# Designing a minibinder for a Marinobacter glycosyltransferase

Target, a glycosyltransferase from Marinobacter: MNASVQLVQFAKWPREGRVKTRLEPALGRQGALAAHIHLTTTVMDRLQASGHPVVLAWDEFLAKAPPEAGPVLAVMEKYHVPSTVQQGEDLGERMTHALGVGLASAGIAMVIGSDCPSVDAAYIEEARQALDDVDVVFGPSDDGGYVLIGARNTRPDMLAGVAWGTGKALEQSIAAVQGVGLSVAILAPRWDVDEPADWDRFIAMIGQPSTGG

Starting minibinder: DEDEDLERERRRDRRRRRFLRRLIRILRKRFPNSVIKLNRPPNYIRIFPRDDDRRRRFRFRRRRRDRDRRRR

Predicted starting complex, target first:
């Protein structure tokens, strides 16, 4: 009998000029917006394929959804994915809060970003298995951050003091979690889409026909 | 083509393995008193915090109670 899992997808609202701006030189502003939408829905598809419940947590409250969000909202409606809003002053507080909310109704909670289409059901299963042995699991990205954090236990301030947006984020997150007395697992890395080469990699991935047709 | 895809996957594999080796070195320097273990497969690292400044004592009294329970 495996612990139940709640998946939380963190996402920025799709708004032109506010998402994937590093892709704009290659794709244009509308192309970068479309890329963000495509990545967000691709990650959502992959999380749904795991068979675990998914909640999408928006980066902020908006009284009215921007029109650009329509395609994401349509996929959420198709899958019956509820939404919420990230809570906290920084990313560490936001992830800790989201994990705590998930743990109120599941044995395990995981937070996943929206720009990491390489996170699939198999990776989520690896994270779940690691959480049989430890309190917190990280799925590293190539640049010193991470695309996934999962937990079966949390503590207040377990991600305090981390320099977000730097190449030290993973190392500092591990140190912070250890500092509150929790054990940690670190999975093999997965990639996310930030630069044009990452986008090319993603396009090549989804352009591959499925086996059997 | 398939040869190019396979070589790309092998490069990713080599990059992942190098990442884990570098990370273990960093973690051992940063956390010299933690238990750090590498799992295979699926190739993940586990880190356990040590007890505060004192080692956890072996609970030999609990094992004696288990043996006494068996006699009952």
């Amino acid at each position: 009998m495996n612990a139940s899992v709640q998946l939380v997808q963190f996402a920025k609202w799709p708004r032109e000029g506010r998402v994937k701006t590093r892709l704009e030189p290659a794709l244009g502003r509308q192309g970068a917006l479309a890329a963000h939408i495509h990545l967000t829905t691709t990650v959502m598809d992959r999380l749904q394929a795991s068979g675990h419940p998914v909640v999408l947590a928006w980066d902020e409250f908006l009284a009215k959804a921007p029109p650009e969000a329509g395609p994401v909202l349509a996929v959420m409606e198709k899958y019956h994915v509820p939404s919420t809003v990230q809570q906290g002053e920084d990313l560490g507080e936001r992830m800790t809060h989201a994990l705590g909310v998930g743990l109120a109704s599941a044995g395990i909670a995981m937070v996943i970003g929206s720009d990491c289409p390489s996170v699939d059901a198999a990776y989520i299963e690896e994270a779940r298995q690691a959480l049989d042995d430890v309190d917190v699991v990280f799925g590293p990205s190539d640049d010193g951050g991470y695309v996934l954090i999962g937990a079966r236990n949390t503590r207040p301030d377990m991600l305090a003091g981390v320099a977000w947006g730097t190449g030290k984020a993973l190392e500092q997150s591990i140190a912070a979690v250890q500092g509150v007395g929790l054990s940690v697992a670190i999975l093999a890395p997965r990639w996310d889409v930030d630069e044009p080469a990452d986008w090319d990699r993603f396009i090549a991935m989804i352009g591959q026909p499925s086996t059997g047709g | 083509d398939e040869d190019e895809d396979l070589e790309r996957e092998r490069r990713r594999d080599r990059r992942r393995r190098r990442f884990l080796r570098r990370l273990i070195r960093i973690l051992r320097k940063r956390f010299p008193n933690s238990v750090i273990k590498l799992n295979r497969p699926p190739n993940y690292i586990r880190i356990f915090p040590r007890d505060d400044d004192r080692r956890r004592r072996f609970r030999f009294r609990r094992r004696r109670r288990d043996r006494d329970r068996r006699r009952r």

All structures and binding outcomes described here were predicted by computation rather than measured.

## Leu27Phe, Phe31Pro and Phe48Trp

The starting design, which served as the first baseline, could not be placed reliably on the target, so the contacts of its Leu27 (first helix), Phe31 (a loop) and Phe48 (second strand) were unknown. Against this baseline, Leu27Phe, Phe31Pro and Phe48Trp were predicted to leave a poorer binder. The variant also lacked a dependable placement, leaving no contacts to explain the decline.

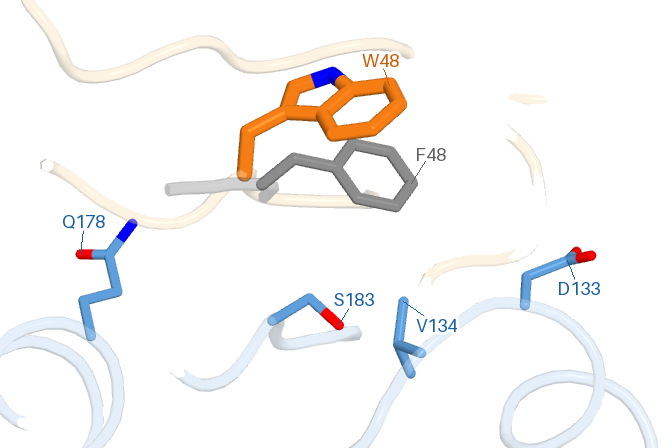
Phe48Trp near target Val134 and Ser183, with the old side chain in gray, the new one in orange and target residues in blue. Here and below, any dashes link polar atoms that lie close in one sampled model; the discussion ignores those that don't recur across predictions.

## Arg46Val and Arg59Tyr

Binder Arg46 lay in the second strand and Arg59 in the second helix, neither with known contacts. In the Arg46Val and Arg59Tyr variant, predicted binding was stronger than in the baseline, and both substitutions were kept. Val46 rested against target Val134, while Tyr59 made no lasting contact. Valine favors strands and suits a nonpolar neighbor, making it the likelier contributor, although it was not tested alone.

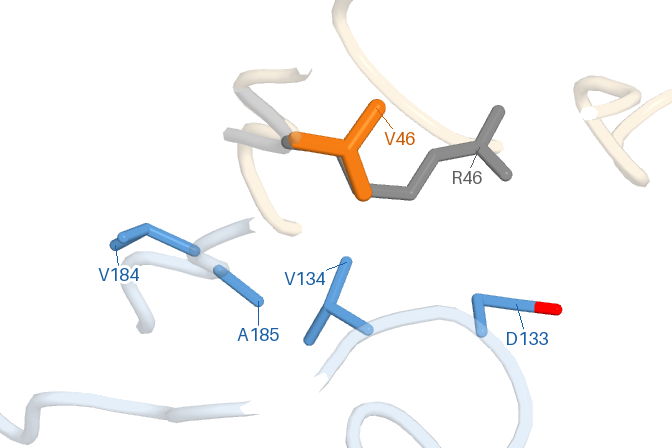
Arg46Val beside target Val134, Val184 and Ala185.

## Leu23Phe and Leu27Phe

In the binder's first helix, Leu23 grazed target Ile186 and Leu27 packed against it. With Leu23Phe and Leu27Phe, predicted binding moved downward. The variant could no longer be positioned with confidence, perhaps because the rigid rings needed more room than the leucines had occupied.

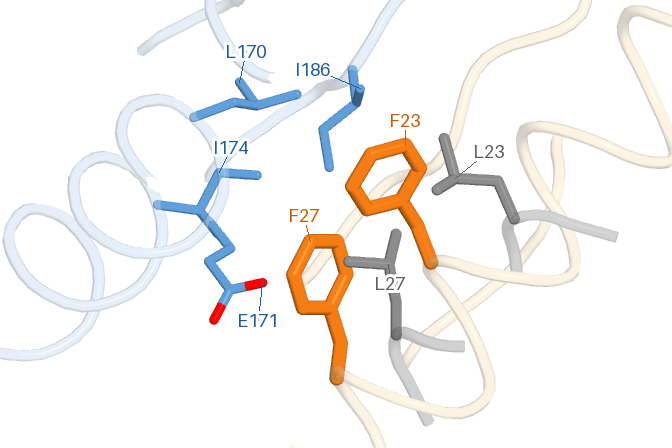
Leu23Phe and Leu27Phe near target Leu170, Ile174 and Ile186.

## Arg30Leu and Phe31Leu

Binder Arg30, late in the first helix, formed a salt bridge with target Glu171, and the adjoining Phe31 covered target Ile174 and Ala175. With Arg30Leu and Phe31Leu, modelled binding improved, and the pair entered the baseline. Leu30 lay against Glu171 and Ala175, and Leu31 against Ala175 and Gln178. Nonpolar packing along this target helix may have outweighed the lost salt bridge.

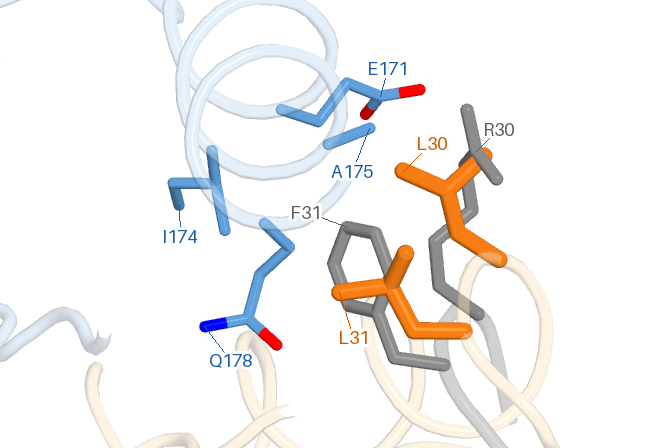
Arg30Leu and Phe31Leu beside target Glu171, Ile174, Ala175 and Gln178.

## Val46Ala and Arg55Gln

Binder Val46 now brushed target Val134, Val184 and Ala185, whereas Arg55 in the second helix had no stable partner on the target. Val46Ala and Arg55Gln were predicted to give a poorer binder than the baseline. Ala46 retained the same light contacts and Gln55 gained none, so the contacts did not explain the loss. Alanine's weaker preference for strands may have contributed.

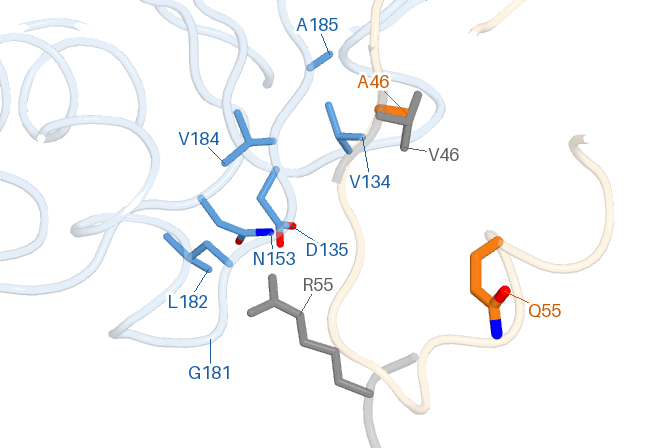
Val46Ala and Arg55Gln, shown with target residues including Val134, Val184 and Ala185.

## Phe19Met, Ile47Gln and Phe48Ala

Phe19, in the binder's first helix, lay against target Pro140 and Pro189. In the second strand, Ile47 packed against target Gln178 and Ile186 and hydrogen-bonded through its backbone to Gln178 and Val184, while Phe48 covered target Val134 and Ser183. In the Phe19Met, Ile47Gln and Phe48Ala variant, predicted binding was far weaker than in the baseline. No reliable complex emerged. Removing both rings and making position 47 polar probably sacrificed too much nonpolar packing, though no single substitution could be blamed.

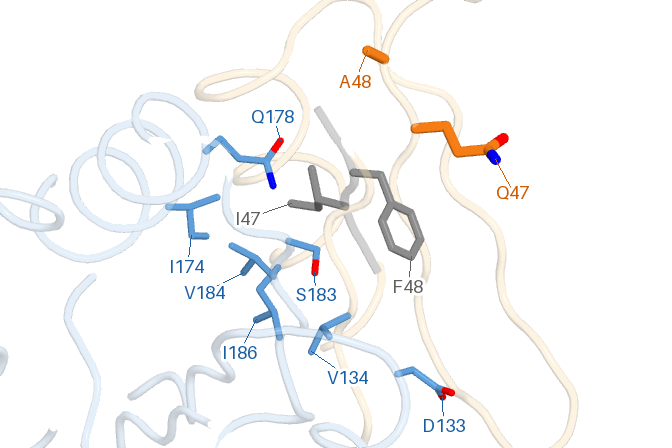
Ile47Gln and Phe48Ala, laid onto the earlier design's pose, near target Val134, Gln178, Ser183 and Ile186.

## Tyr44Arg and Ile47Val

Tyr44, in the binder's second strand, contacted target Ala130, Ala185 and Leu187, and Ile47 still lay against Gln178 and Ile186. Tyr44Arg and Ile47Val sent predicted binding upward, and both were carried forward. Arg44 kept the packing against Ala130 and Leu187 and added a salt bridge with target Asp133. Val47 lost Ile186 but preserved its Gln178 contact and backbone hydrogen bonds. Arginine's long stem and charged tip plausibly suited this mixed surface, although valine may have shared in the gain.

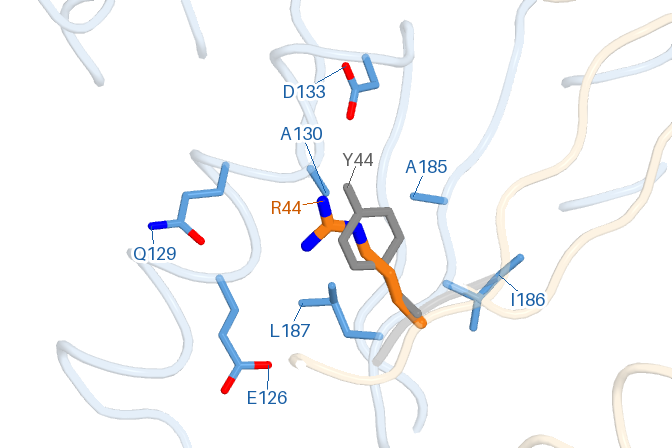
Tyr44Arg beside target Ala130, Asp133 and Leu187.

## Arg16Lys, Phe19Leu and Phe48Leu

Arg16, in the binder's first helix, touched target Ala188 and Pro189, close to the similarly charged Arg190. Phe19 still covered the target's Pro140 and Pro189, and Phe48 its Val134 and Ser183. With Arg16Lys, Phe19Leu and Phe48Leu, modelled binding suffered badly, and the binder's placement became uncertain. Lysine preserved the positive charge, so the lost rings were the likelier cause: leucine is nonpolar but lacks phenylalanine's broad, flat face.

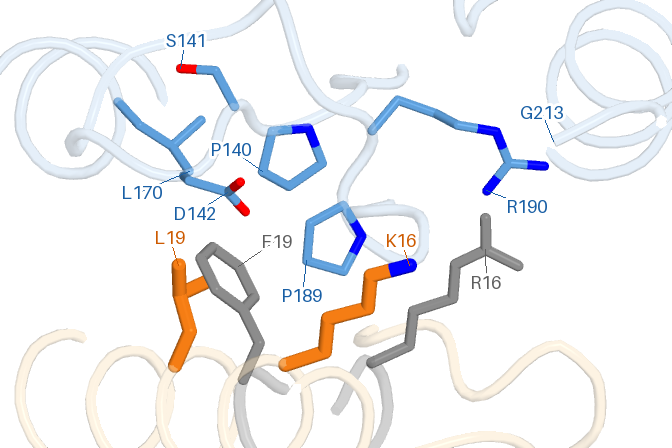
Arg16Lys and Phe19Leu near target Pro140, Pro189 and Arg190.

## Asp5Glu and Arg44Gln

Binder Asp5, early in the first helix, had no regular target contact, while Arg44 packed against target Ala130 and Leu187 and paired with Asp133. Asp5Glu and Arg44Gln were predicted to leave the binder essentially as good as the baseline, and were not adopted. Glu5 found no partner, Gln44 retained only Leu187, and binder Leu23 lost its packing against target Ile186. The salt bridge with Asp133 therefore appeared dispensable.

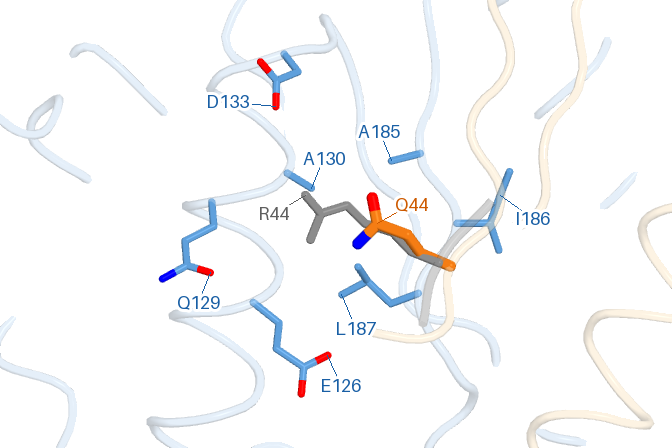
Arg44Gln beside target Ala130, Asp133 and Leu187.

## Arg16Asn, Ile26Arg and Pro42Leu

Binder Arg16 remained near target Arg190, Ile26 in the same helix lay against target Glu171, and Pro42 in a loop touched target Glu126. In the Arg16Asn, Ile26Arg and Pro42Leu variant, computed binding was stronger, and this became the baseline. Asn16 kept the contacts with Ala188 and Pro189 without bringing a positive charge near Arg190. Arg26 formed a salt bridge with Glu171, and Leu42 made no persistent contact. Better charge matching was a plausible explanation, though the separate contributions were unresolved.

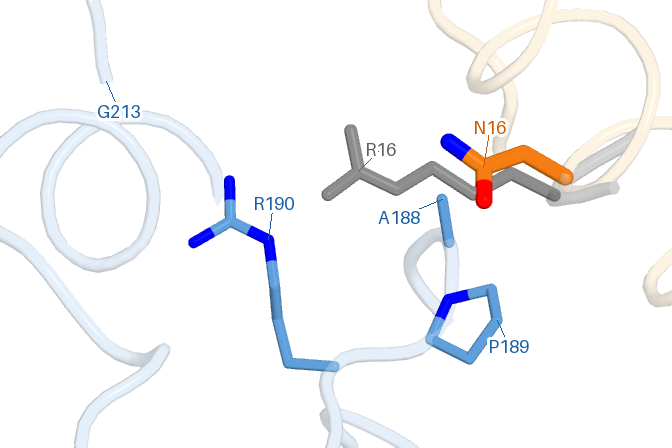
Arg16Asn beside target Ala188, Pro189 and Arg190.

## Asn16Asp, Phe19Trp and Arg54Glu

Binder Asn16 touched target Ala188 and Pro189, Phe19 covered Pro140 and Pro189, and Arg54 in the second helix had no consistent contact. Asn16Asp, Phe19Trp and Arg54Glu moved predicted binding in neither direction appreciably, so the baseline stood. Asp16 kept only Ala188, Glu54 gained no partner, and Trp19 covered both prolines. Aromatic faces stack well against proline rings, which may explain why tryptophan was tolerated.

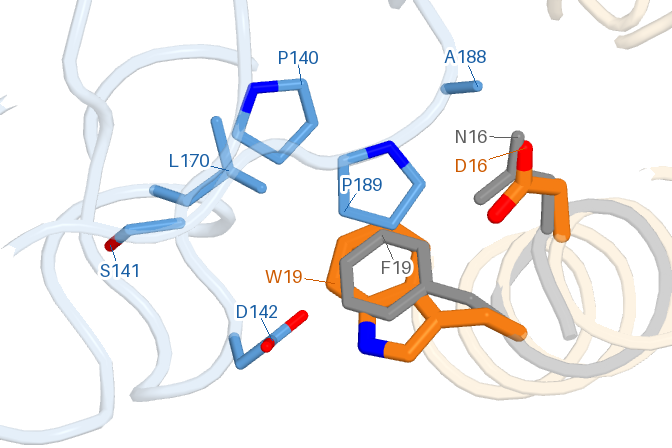
Phe19Trp and Asn16Asp near target Pro140, Ala188 and Pro189.

## Asn43Val and Phe48Tyr

Asn43, in the binder's second strand, shared a backbone hydrogen bond with target Ala188, and Phe48 lay against target Val134 and Ser183. With Asn43Val and Phe48Tyr, predicted binding suffered severely, and the variant was dropped. Tyr48 preserved the ring's contacts, but Val43 lost the hydrogen bond and merely skimmed Leu187 and Ala188. Asparagine adopts backbone shapes that are difficult for valine, so the substitution may have disturbed the pairing of binder and target strands.

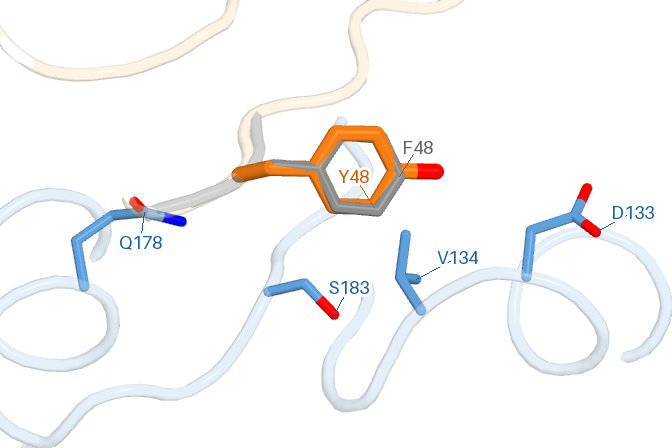
Phe48Tyr beside target Val134 and Ser183.

## Arg26Met, Leu30Ile and Arg44Glu

Binder Arg26 paired with target Glu171, and Leu30 touched Glu171 and Ala175. Arg44 lay against target Ala130 and Leu187, though in this baseline it no longer bridged to Asp133. Arg26Met, Leu30Ile and Arg44Glu were predicted to make a poorer binder. Met26 touched Glu171 without a salt bridge, Ile30 lost Ala175, and Glu44 lost Ala130 while bringing negative charge to an acidic neighborhood. Any of these could have contributed.

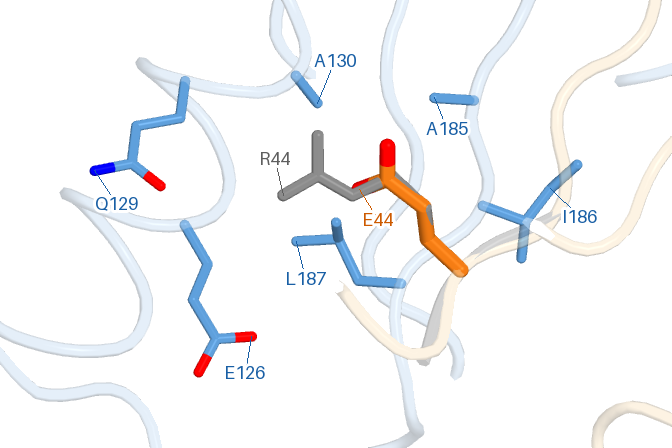
Arg44Glu near target Glu126, Ala130 and Leu187.

## Arg11Glu and Arg67Glu

Neither Arg11, in the binder's first helix, nor Arg67, in a loop near its end, engaged the target consistently. In the Arg11Glu and Arg67Glu variant, predicted binding was about as strong as in the baseline, which was retained. The glutamates also lacked target contacts, suggesting that charge mattered little at these positions.

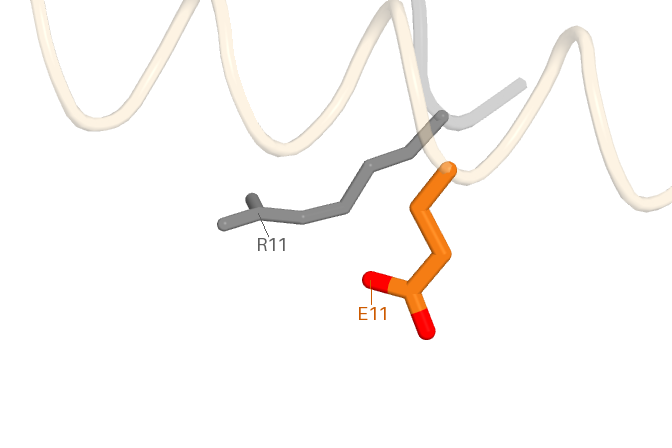
Arg11Glu, with no target residue near enough to be drawn.

## Phe19Val and Arg44Lys

Binder Phe19 spanned target Pro140 and Pro189, and Arg44 spanned target Ala130 and Leu187. Phe19Val and Arg44Lys drove predicted binding sharply downward. Val19 reached only Pro189, and Lys44 only Leu187. Because glutamine at position 44 had earlier lost Ala130 without evident cost, the missing ring at position 19 was the stronger suspect.

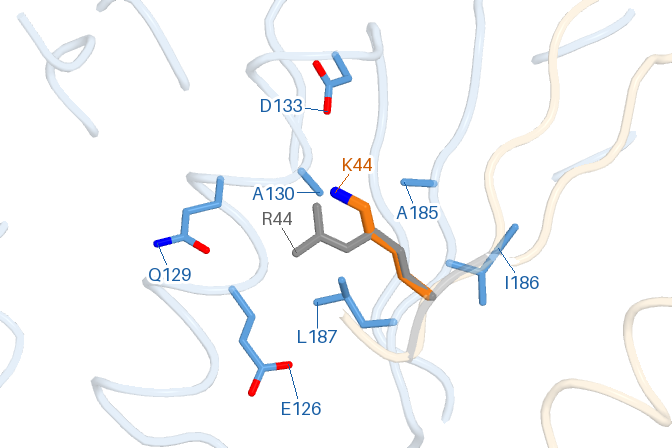
Arg44Lys near target Ala130, Asp133 and Leu187.

## Phe48Tyr and Pro49Leu

Binder Phe48 covered target Val134 and Ser183, and Pro49, in the following loop, nestled against target Gly181, Leu182 and Ser183. With Phe48Tyr and Pro49Leu, modelled binding was largely unaffected, and neither was kept. Tyr48 lightly touched Gln178 and Ser183, and Leu49 grazed Gln178 and Gly181. Meanwhile, binder Arg44 exchanged Leu187 for Ala185 and hydrogen-bonded to the backbone of target Glu126, possibly compensating. Tyrosine's tolerance here pointed further toward Asn43Val as the source of the earlier loss.

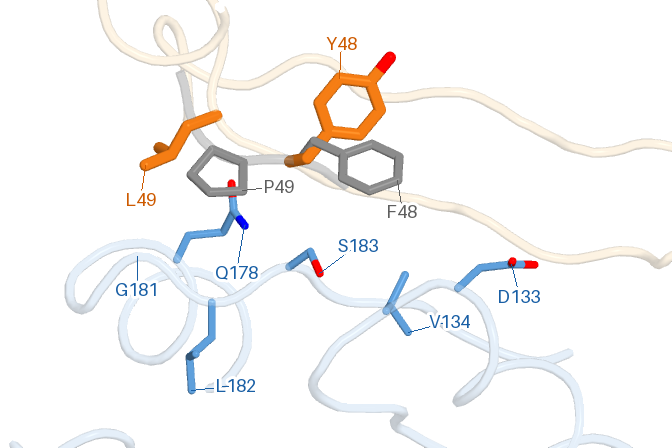
Phe48Tyr and Pro49Leu near target Gln178, Gly181 and Ser183.

## Leu27Arg and Ile45Lys

Binder Leu27 now rested against target Ile174. Ile45, in the second strand, both packed against target Ile186 and shared backbone hydrogen bonding with it. Against the baseline, Leu27Arg and Ile45Lys were predicted to leave a far poorer binder. The variant had no trustworthy placement, probably because charged side chains were costly to bury against the target's isoleucines.

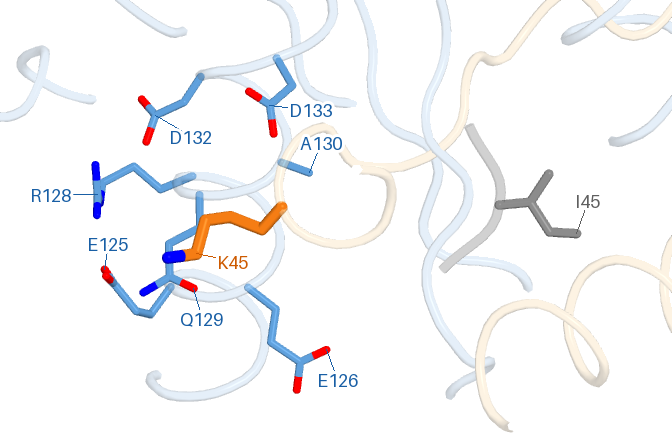
Ile45Lys, laid onto the earlier design's pose, with target residues including Glu126, Gln129, Ala130 and Asp133.

## The resulting design and what the target favors

The best design carried Arg16Asn, Ile26Arg, Arg30Leu, Phe31Leu, Pro42Leu, Tyr44Arg, Arg46Val, Ile47Val and Arg59Tyr. It had a confidently modelled interface and was predicted to bind far better than the starting design.

Final minibinder: DEDEDLERERRRDRRNRRFLRRLIRRLRKLLPNSVIKLNRPLNRIVVFPRDDDRRRRFYFRRRRRDRDRRRR

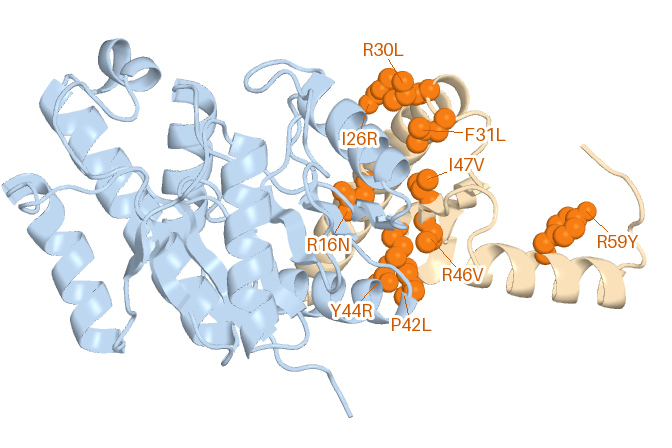
The whole final complex, with the target in pale blue, the binder in pale orange and side chains that differ from the start as orange spheres.

The predictions favored a binder strand paired with the target's strand, with the backbones of Asn43, Ile45 and Val47 bonded to target Ala188, Ile186 and Val184, respectively. They favored branched nonpolar side chains at binder positions 45 to 47 and an aromatic ring at 48, by target Val134 and Ser183. Position 44 accepted arginine or glutamine.

Along the binder's first helix and the adjoining loop, they favored an aromatic ring at 19 over target Pro140 and Pro189, and leucines at 23, 27, 30 and 31 against target Ile186, Ile174 and Ala175. Arginine at 26 complemented target Glu171, and asparagine at 16 avoided repulsion from target Arg190.

Since substitutions were always tested in groups, the cautions remain inferences. The predictions argued against removing the rings at binder positions 19 and 48, enlarging the leucines at 23 and 27 together, placing valine at 43, or burying charge at 27 and 45.